# Side-chain replacements in a minibinder against a bacterial aminoglycoside phosphotransferase

Target aminoglycoside phosphotransferase: MSVELAPALEEVLRPVLGDVTVENLQRLTGGASRTTWAFSAHARSRSGTAHARSESDTAHARSESDTAQTGGAGRPLILRTGARDDIHASMELEAKVQQRAAAAGAPVPHIVNADNSPAAVGAPYLICDAIAGETIVRRIFRGLDDGGRARLLEQCATALAAIHRADPAGIGLTSPDDLAGWRSRLDEIGDTTATFEWTFRRLADARPEPSPMRLVHGDFRMGNLIVDESGLAAVLDWELTHIGEIYEDLAWFCIRAWRFGAPETLGAGGLGSVETFLQAYESAADTSLDRNTFRWWLTVATLRWGVICRHQAERHLSGESPSVELAAIGRRVSETEWDLLELLSGGGPR

Starting binder: MKKMSLEELIKQLKENPRLQKFLTKDVLGSGDPKELRDALMFAFAQLIKAKGGTKEDVQAVDKDKDIKKQLKNMSIEELKKLIKEIKK

Co-folded model of the target and the binder:
């Protein structure tokens, strides 16, 4: 931990929250491209101790239940930092996108501040409220019965509908070509398989008519959600956000990787069938989805995961002997190729 | 599963018309020998899967250097002739 991070955060927060002390600053595990800290901000006491408070002031300002409350007992916050690159949204762009999504009704953490300048904390940063809940998918599954899974699936569909109706204009979002991008990413490796090559050809030949361009999350999936007792509490990890087609997000949610071991009959994030998820989205968005278009995008999403896994494998092979992680990555590549064989034969999750 | 030679893969694919659907009229009309090779290799991967191969068996045929080399040494005319023979 940098010796000076807590004082820097106190300075950053002063214009927004007033005089605060930063307490319990700790680095969270995970986050390959970004660094994340949890902390709390506490209103600094005024000098002198003679200030009396009315019972109504103190009663409304306190919570007895946890450390996530705001006001005099502290405000739980998240700090994200990371150098600017060509792949991820800037911190200020992530903040603007989440504010647009919130205005459209999506559950996102409240943005406190964001700055692309490294001047204040040594790197570009975003500060938001910490949201209580569970993020570990296997723990989420253990806490849900069939009714809870169905409710969460509907809430995921509703959240995506809100995201996709948010206003994407005037904030600097890009609109990359997914298929061309993944073609380029695979070509960087210099090695391929017939399954990947045939898949690219079939996708190019069968590209559906374009659908309207919308705000796309870019990584909407189990593992990027906070779930609490009411269901979906927040959508996280907006760093891949862009302008694109709604089917990209819908299909990504439904690949094998985000089932976390759930059977193929629960193809939508392990929460329910793909068809149930699409119907929930249609209801929430008041629209009709083309299942052939969705299937085309599910094939793109599966190929995307395969290319990602090939890049992960290249990083491990180039520098090290085989490891448990490399073996796990290799299984994901073979699983992805298998899934492509299914999809291109007319099979796959429904 | 035991590795199959190119000749054995071709024989088995001839005997499975359902898997020949990937060797389309558009593939036969292609001017790109790489497209023809990719279509054949994909059909072989599907064959291995249909014969009860594991995910690893499918990947192994897809990476088989000997089969790839044999197909790469064929002209586009030879590849088209091979596909027509399979579909007979």
């Amino acid at each position: 931990m940098s010796v000076e991070l807590a004082p820097a955060l106190e300075e950053v927060l002063r214009p927004v929250l007033g005089d605060v002390t930063v307490e319990n600053l700790q680095r969270l595990t995970g986050g390959a491209s970004r660094t994340t800290w949890a902390f709390s901000a506490h209103a600094r006491s005024r000098s002198g101790t003679a200030h009396a408070r009315s019972e109504s002031d103190t009663a409304h300002a306190r919570s007895e239940s946890d450390t996530a409350q705001t006001g005099g007992a502290g405000r739980p916050l998240i700090l994200r930092t990371g150098a600017r690159d060509d792949i991820h949204a800037s911190m200020e762009l992530e903040a603007k996108v989440q504010q647009r999504a919130a205005a459209a009704g999506a559950p996102v953490p409240h943005i406190v501040n964001a700055d692309n300048s490294p001047a204040a904390v040594g790197a570009p940063y975003l500060i938001c409220d910490a949201i209580a809940g569970e993020t570990i998918v296997r723990r989420i599954f253990r806490g849900l019965d069939d009714g809870g899974r169905a409710r969460l699936l509907e809430q995921c569909a509703t959240a995506l509908a809100a995201i996709h109706r948010a206003d994407p204009a005037g904030i600097g979002l890009t609109s990359p070509d997914d298929l061309a991008g993944w073609r380029s990413r695979l070509d960087e490796i210099g090695d391929t398989t017939a399954t990947f090559e045939w898949t690219f050809r079939r996708l190019a030949d069968a590209r559906p008519e374009p659908s309207p361009m919308r705000l796309v999350h870019g990584d909407f999936r189990m593992g990027n959600l906070i779930v609490d007792e009411s269901g979906l509490a927040a959508v996280l990890d907006w760093e891949l956000t862009h302008i694109g087609e709604i089917y990209e997000d819908l299909a990504w949610f439904c690949i094998r990787a985000w089932r976390f071991g759930a059977p193929e009959t629960l193809g939508a994030g392990g929460l329910g069938s793909v068809e149930t998820f699409l119907q929930a989205y249609e209801s929430a968005a008041d629209t009709s989805l083309d299942r052939n278009t969705f299937r085309w995008w599910l094939t793109v999403a599966t190929l995307r995961w395969g290319v990602i896994c090939r890049h992960q494998a290249e990083r491990h092979l180039s520098g090290e002997s085989p490891s448990v992680e490399l073996a796990a990555i290799g299984r994901r590549v073979s699983e992805t190729e298998w899934d492509l064989l299914e999809l291109l034969s007319g099979g796959g999750p429904r | 599963m035991k590795k199959m030679s190119l000749e054995e893969l071709i024989k088995q694919l001839k005997e499975n018309p359902r898997l020949q659907k990937f060797l389309t009229k558009d593939v036969l009309g292609s001017g790109d020998p790489k497209e023809l090779r990719d279509a054949l290799m994909f059909a072989f991967a599907q064959l291995i899967k249909a014969k009860g191969g594991t995910k690893e068996d499918v990947q192994a045929v897809d990476k088989d250097k000997d089969i790839k080399k044999q197909l790469k040494n064929m002209s586009i005319e030879e590849l088209k002739k091979l596909i027509k023979e399979i579909k007979k």

All structures and effects on binding described here are computed, not measured.

## p.Ala45Leu, p.Gln46Ile and p.Val58Phe

Binder Ala45 and Gln46 (helix 4) and Val58 (helix 5) surround target Leu341; Gln46 also hydrogen-bonds to its backbone and to Ser345. Put simply, these replacements are predicted to make the binder stick less tightly. Ile46 loses both hydrogen bonds and Leu45 only grazes the target, although Phe58 reaches target Glu337. Lost polar contacts or crowding may be responsible.

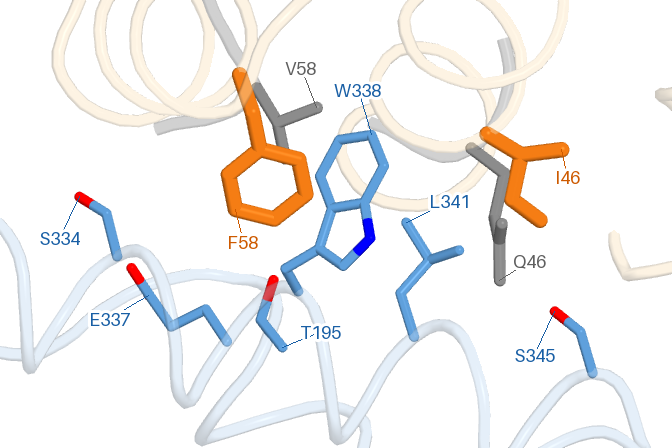
p.Val58Phe and p.Gln46Ile near target Trp338, Leu341 and Ser345, with old side chains gray, new ones orange and target residues blue. In every panel, a dashed line is a polar contact in that particular model; the text follows the consensus of the predictions, so the two can differ.

## p.Lys21Tyr, p.Asp38Glu and p.Ala45Ile

Binder Lys21 (helix 2) brushes target Ser345, Asp38 (helix 4) pairs with target Arg201, and Ala45 meets target Leu341. With these replacements, the modelled grip is far worse. No reliable pose emerges, so the cause cannot be traced.

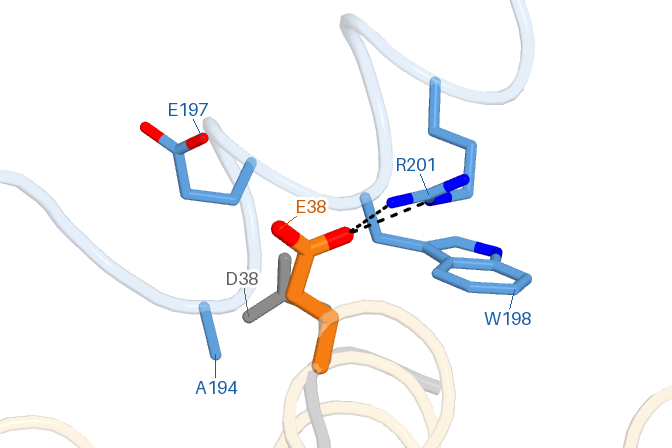
p.Asp38Glu near target Glu197, Trp198 and Arg201.

## p.Lys55Glu

Binder Lys55 (helix 5) rests against target Glu335 and Trp338, near the like-charged Arg256. The predicted effect on binding, judged against the current lead, is a large reduction. The complex cannot be modelled confidently. Repulsion from target Glu335 and Glu337 may outweigh any attraction to Arg256.

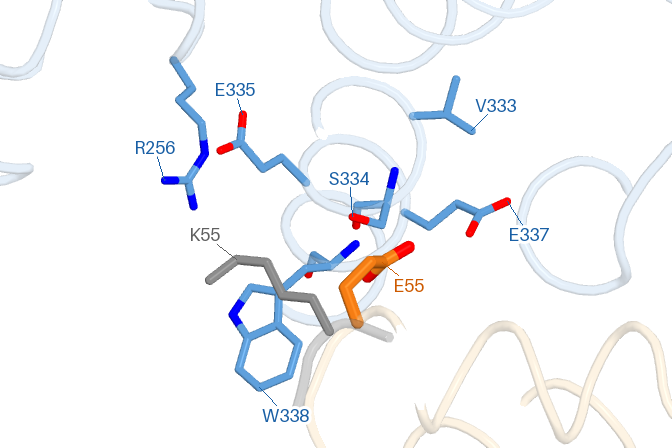
p.Lys55Glu, overlaid on the earlier pose, near target Arg256, Glu335 and Glu337.

## p.Lys49Arg, p.Gln59Lys and p.Ser75Thr

Binder Lys49 (helix 4) forms a salt bridge with target Glu342, Gln59 (helix 5) hydrogen-bonds to target Glu337, and loop residue Ser75 has no lasting contact. This candidate is predicted to stick much less tightly. Its placement is uncertain, and no single replacement can be blamed.

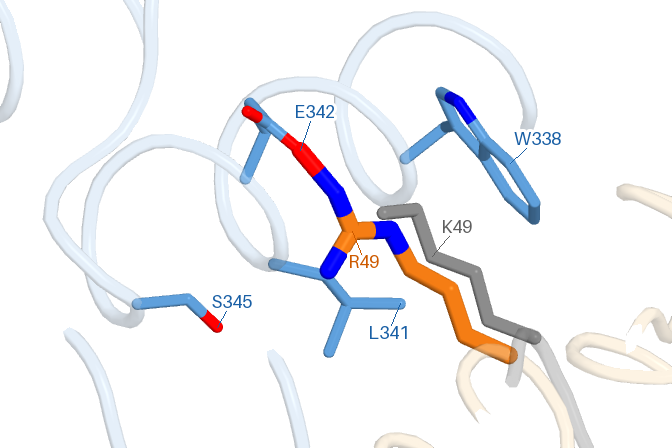
p.Lys49Arg near target Trp338, Leu341 and Glu342.

## p.Asp32Asn, p.Met41Ile and p.Lys49Arg

Binder loop residue Asp32 pairs with target Arg201, while Met41 and Lys49 (helix 4) touch target Ala194 and Glu342, respectively. With these replacements, the predicted grip is far worse, again without a dependable pose. Recurrence casts suspicion on Arg49 without isolating it; neutralizing Asp32 could also matter.

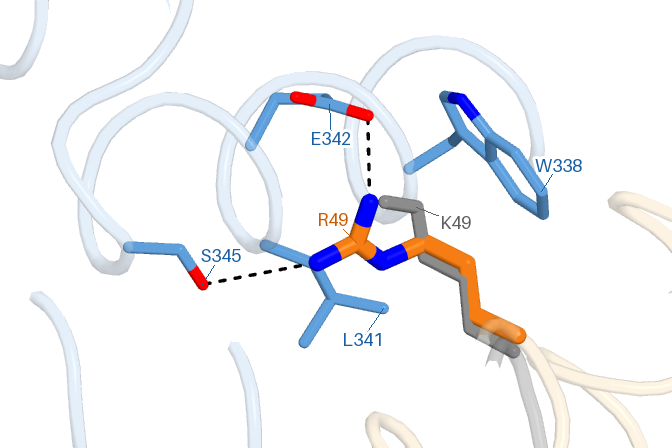
p.Lys49Arg beside target Glu342 and Ser345.

## p.Lys34Glu

Binder Lys34 (helix 4) forms a salt bridge with target Glu197 but lies near the positive Arg201. The computed effect on binding is a large improvement, and this candidate becomes the current lead. Glu34 only skims Arg201, and binder Glu35 loses its salt bridge to that residue. Relief of repulsion is plausible, but the contacts do not explain so large a gain.

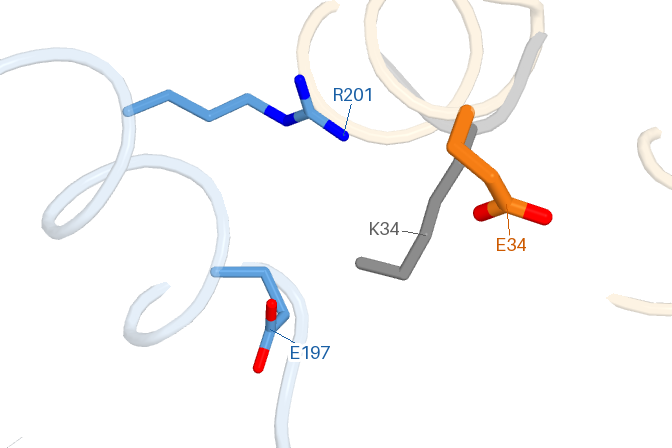
p.Lys34Glu near target Glu197 and Arg201.

## p.Asp62Gln

Binder Asp62 (helix 5) hydrogen-bonds to the target's Thr193–Thr195 segment, close to the like-charged Glu337. Put simply, the replacement is predicted to make the binder stick more tightly, and it is carried forward. Gln62 still bonds to Thr195 and takes over from binder Gln59 in bonding to Glu337. The neutral amide probably helps by turning a repelling neighbor into a partner.

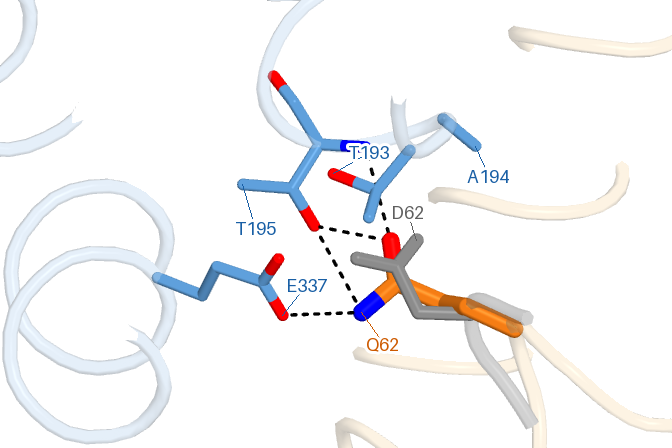
p.Asp62Gln near target Thr193, Ala194, Thr195 and Glu337.

## p.Glu34Phe, p.Asp38Met and p.Glu56Ser

Binder Glu34 lies at the edge of target Arg201, Asp38 pairs with that arginine, and Glu56 (helix 5) grazes target Ser334. With these replacements, the modelled grip is much worse. Phe34 and Met38 both lean on target Glu197, while Ser56 holds no steady contact. Their packing seems a poor substitute for acidic groups near Arg201.

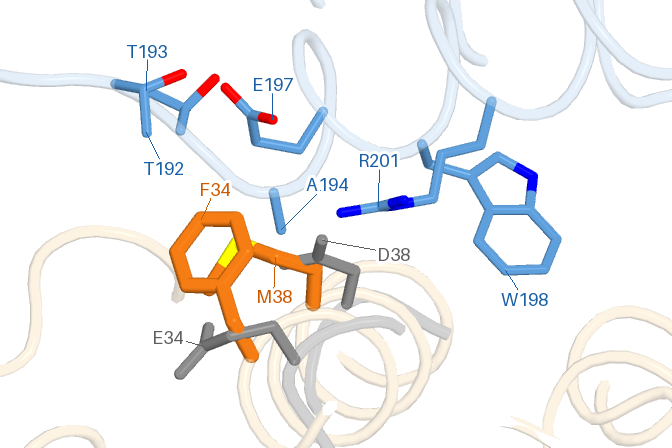
p.Asp38Met and p.Glu34Phe near target Ala194, Glu197 and Arg201.

## p.Glu34Thr, p.Phe42Ala and p.Lys55Val

Binder Phe42 (helix 4) nestles among target Thr195, Trp198, Leu341 and Leu344, with Glu34 near target Arg201 and Lys55 on target Trp338. The predicted effect on binding is a large reduction. No trustworthy pose results. Removing the central ring is a plausible cause, though it is not tested alone.

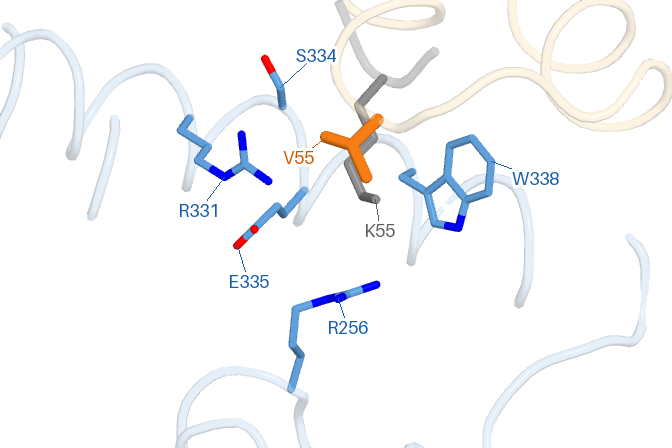
p.Lys55Val near target Ser334, Glu335 and Trp338.

## p.Ala39Gly

Binder Ala39 (helix 4) sits against target Trp198. The binder is predicted to stick about as tightly as before, and the current lead stands. Gly39 hardly reaches the tryptophan, suggesting that the methyl group contributes little.

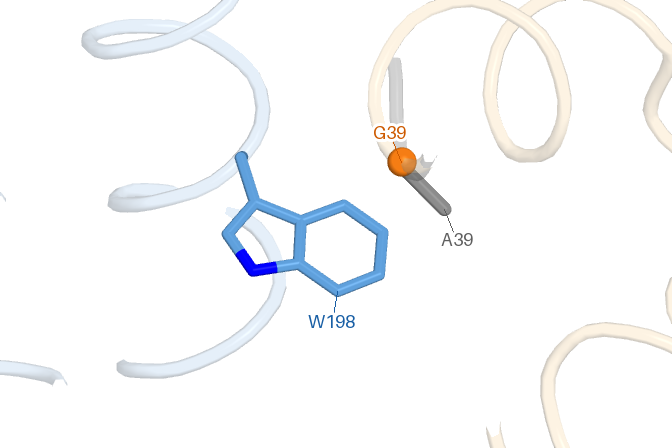
p.Ala39Gly beside target Trp198.

## p.Glu35His, p.Lys55Pro and p.Gln59His

Binder Glu35 (helix 4) pairs with target Arg201 and Arg202 but lies near Asp205. Binder Lys55 is close to target Arg256, and Gln59 touches target Ser334. With these replacements, the predicted grip is better, and all three enter the current lead.

His35 rests on Arg201, Pro55 meets target Ser334 and Trp338, and His59 hydrogen-bonds to target Glu337. Binder Lys63 gains a salt bridge with target Asp191. The new bonds and reduced repulsion at positions 35 and 55 may all contribute.

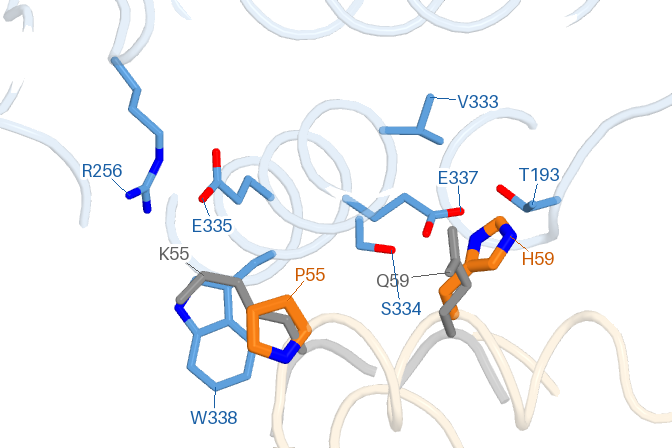
p.Lys55Pro and p.Gln59His near target Ser334, Glu337 and Trp338.

## p.Pro55Ile

Binder Pro55 lies against target Ser334 and Trp338. The computed effect on binding, relative to the current lead, is a large reduction. Ile55 touches the same residues, but binder Val58 loses Trp338 and Gln46 loses its bond to target Ser345. A branched side chain may disturb the seating of the helices.

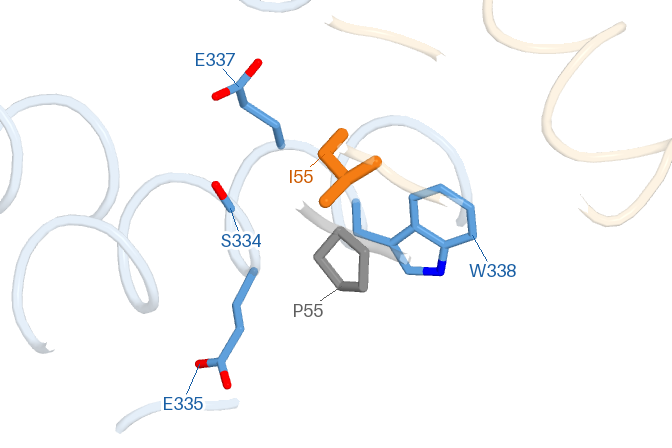
p.Pro55Ile near target Ser334 and Trp338.

## p.Ala39Met, p.Phe42Met and p.Pro55Glu

Binder Ala39 and Phe42 both contact target Trp198, and Pro55 contacts target Trp338. Put simply, this candidate is predicted to stick far less tightly. Its pose is unresolved. Glu55 was already unfavorable alone, so the result says little about either methionine.

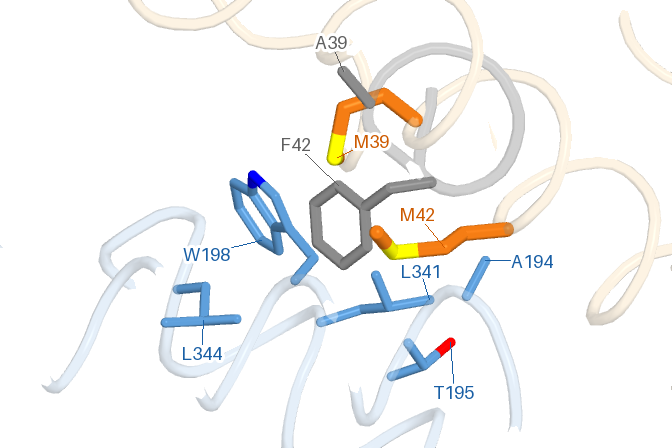
p.Phe42Met and p.Ala39Met near target Trp198, Leu341 and Leu344.

## p.Phe42Tyr

Binder Phe42 occupies the largely hydrophobic patch between target Trp198 and Leu341. With this replacement, the modelled grip is about the same, and Phe42 is retained. Tyr42 keeps the same partners, so the ring appears to do the work and the hydroxyl is tolerated.

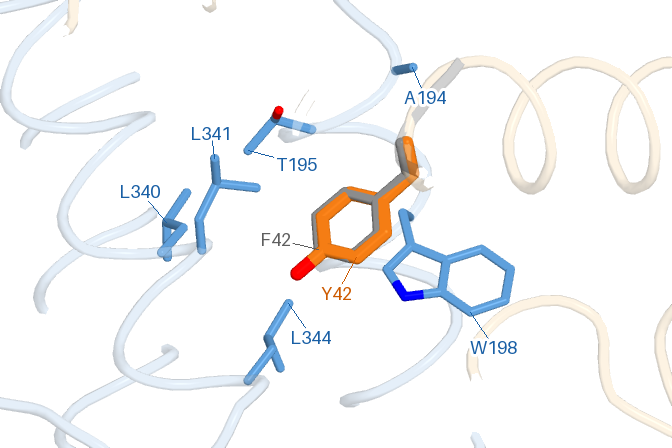
p.Phe42Tyr among target Thr195, Trp198, Leu341 and Leu344.

## p.Phe42Ser, p.Lys49Pro and p.Pro55Asn

Binder Phe42 covers target Trp198 and Leu344, Lys49 pairs with target Glu342, and Pro55 touches target Trp338. The predicted effect on binding is a large reduction. The binder shifts: Ser42 hydrogen-bonds to target Thr195, Asn55 bonds to target Gly330 and Ser334, and Pro49 disengages. These bonds apparently cannot offset the lost packing, and proline may also distort helix 4.

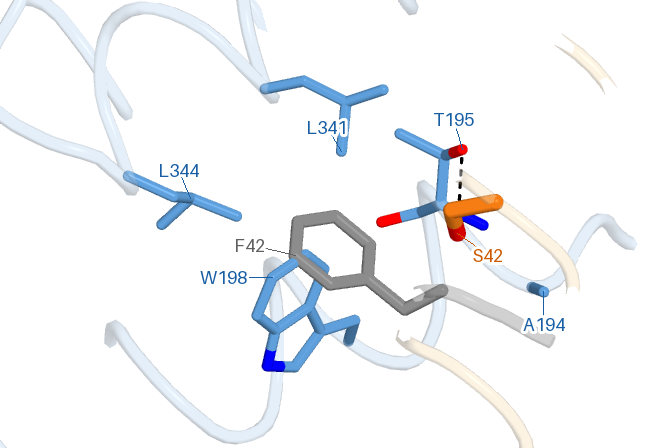
p.Phe42Ser near target Thr195, Trp198 and Leu341.

## p.Phe22Glu

Binder Phe22 (helix 2) makes only glancing contact with target Trp198, Leu344 and Ser345. Predicted binding is essentially unchanged, and the replacement is not kept. Glu22 gains a hydrogen bond to Trp198 and a salt bridge with target Arg202, while binder Gln46 loses its bond to the Leu341 backbone. These changes may cancel.

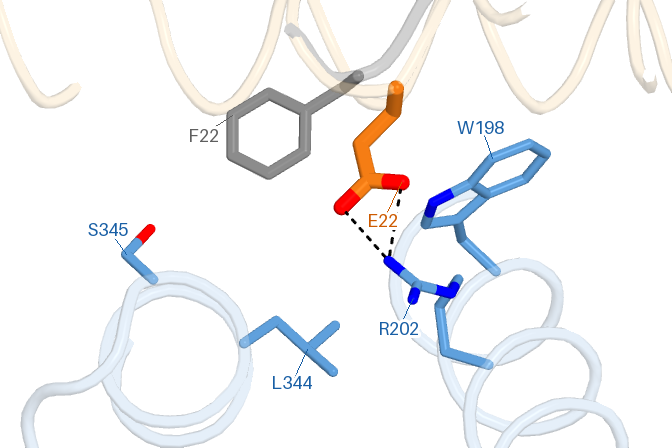
p.Phe22Glu near target Trp198 and Arg202.

## Final design and target preferences

The best design carries p.Lys34Glu, p.Glu35His, p.Lys55Pro, p.Gln59His and p.Asp62Gln. Its interface is confidently modelled, and its predicted binding is far better than that of the starting binder.

Final binder: MKKMSLEELIKQLKENPRLQKFLTKDVLGSGDPEHLRDALMFAFAQLIKAKGGTPEDVHAVQKDKDIKKQLKNMSIEELKKLIKEIKK

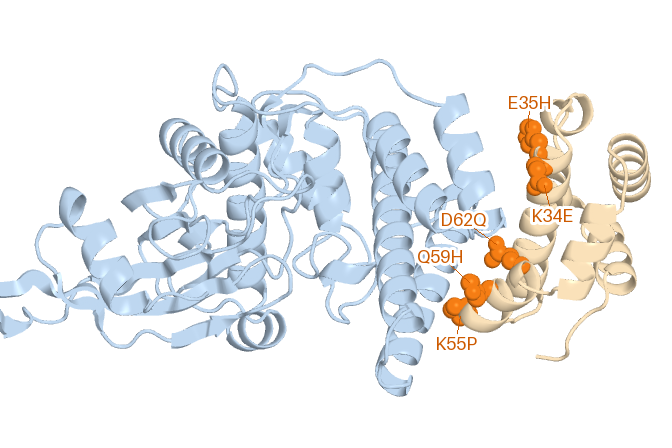
The final complex, with the target pale blue, the binder pale orange and side chains differing from the start as orange spheres.

Binder helices 4 and 5 carry most of the interface. The predictions favor an aromatic ring, Phe or Tyr, at binder position 42 against target Trp198, Leu341 and Leu344. The best design also keeps compact Ala45 and Val58 on target Leu341, Gln46 bonded to Ser345, and Lys49 paired with Glu342, although none is varied alone.

Near target Arg201, the predictions favor Glu over Lys at binder position 34, alongside the retained Asp32 and Asp38. Toward target Thr195 and Glu337, they favor uncharged hydrogen-bonding groups: Gln62 and, with less certainty, His59. Compact Pro suits position 55, where Glu and Ile are the clearest choices to avoid. Combinations that remove the ring at 42, enlarge Ala45 or replace Lys49 also fare poorly in the models, while an added salt bridge at the periphery does not guarantee a predicted gain.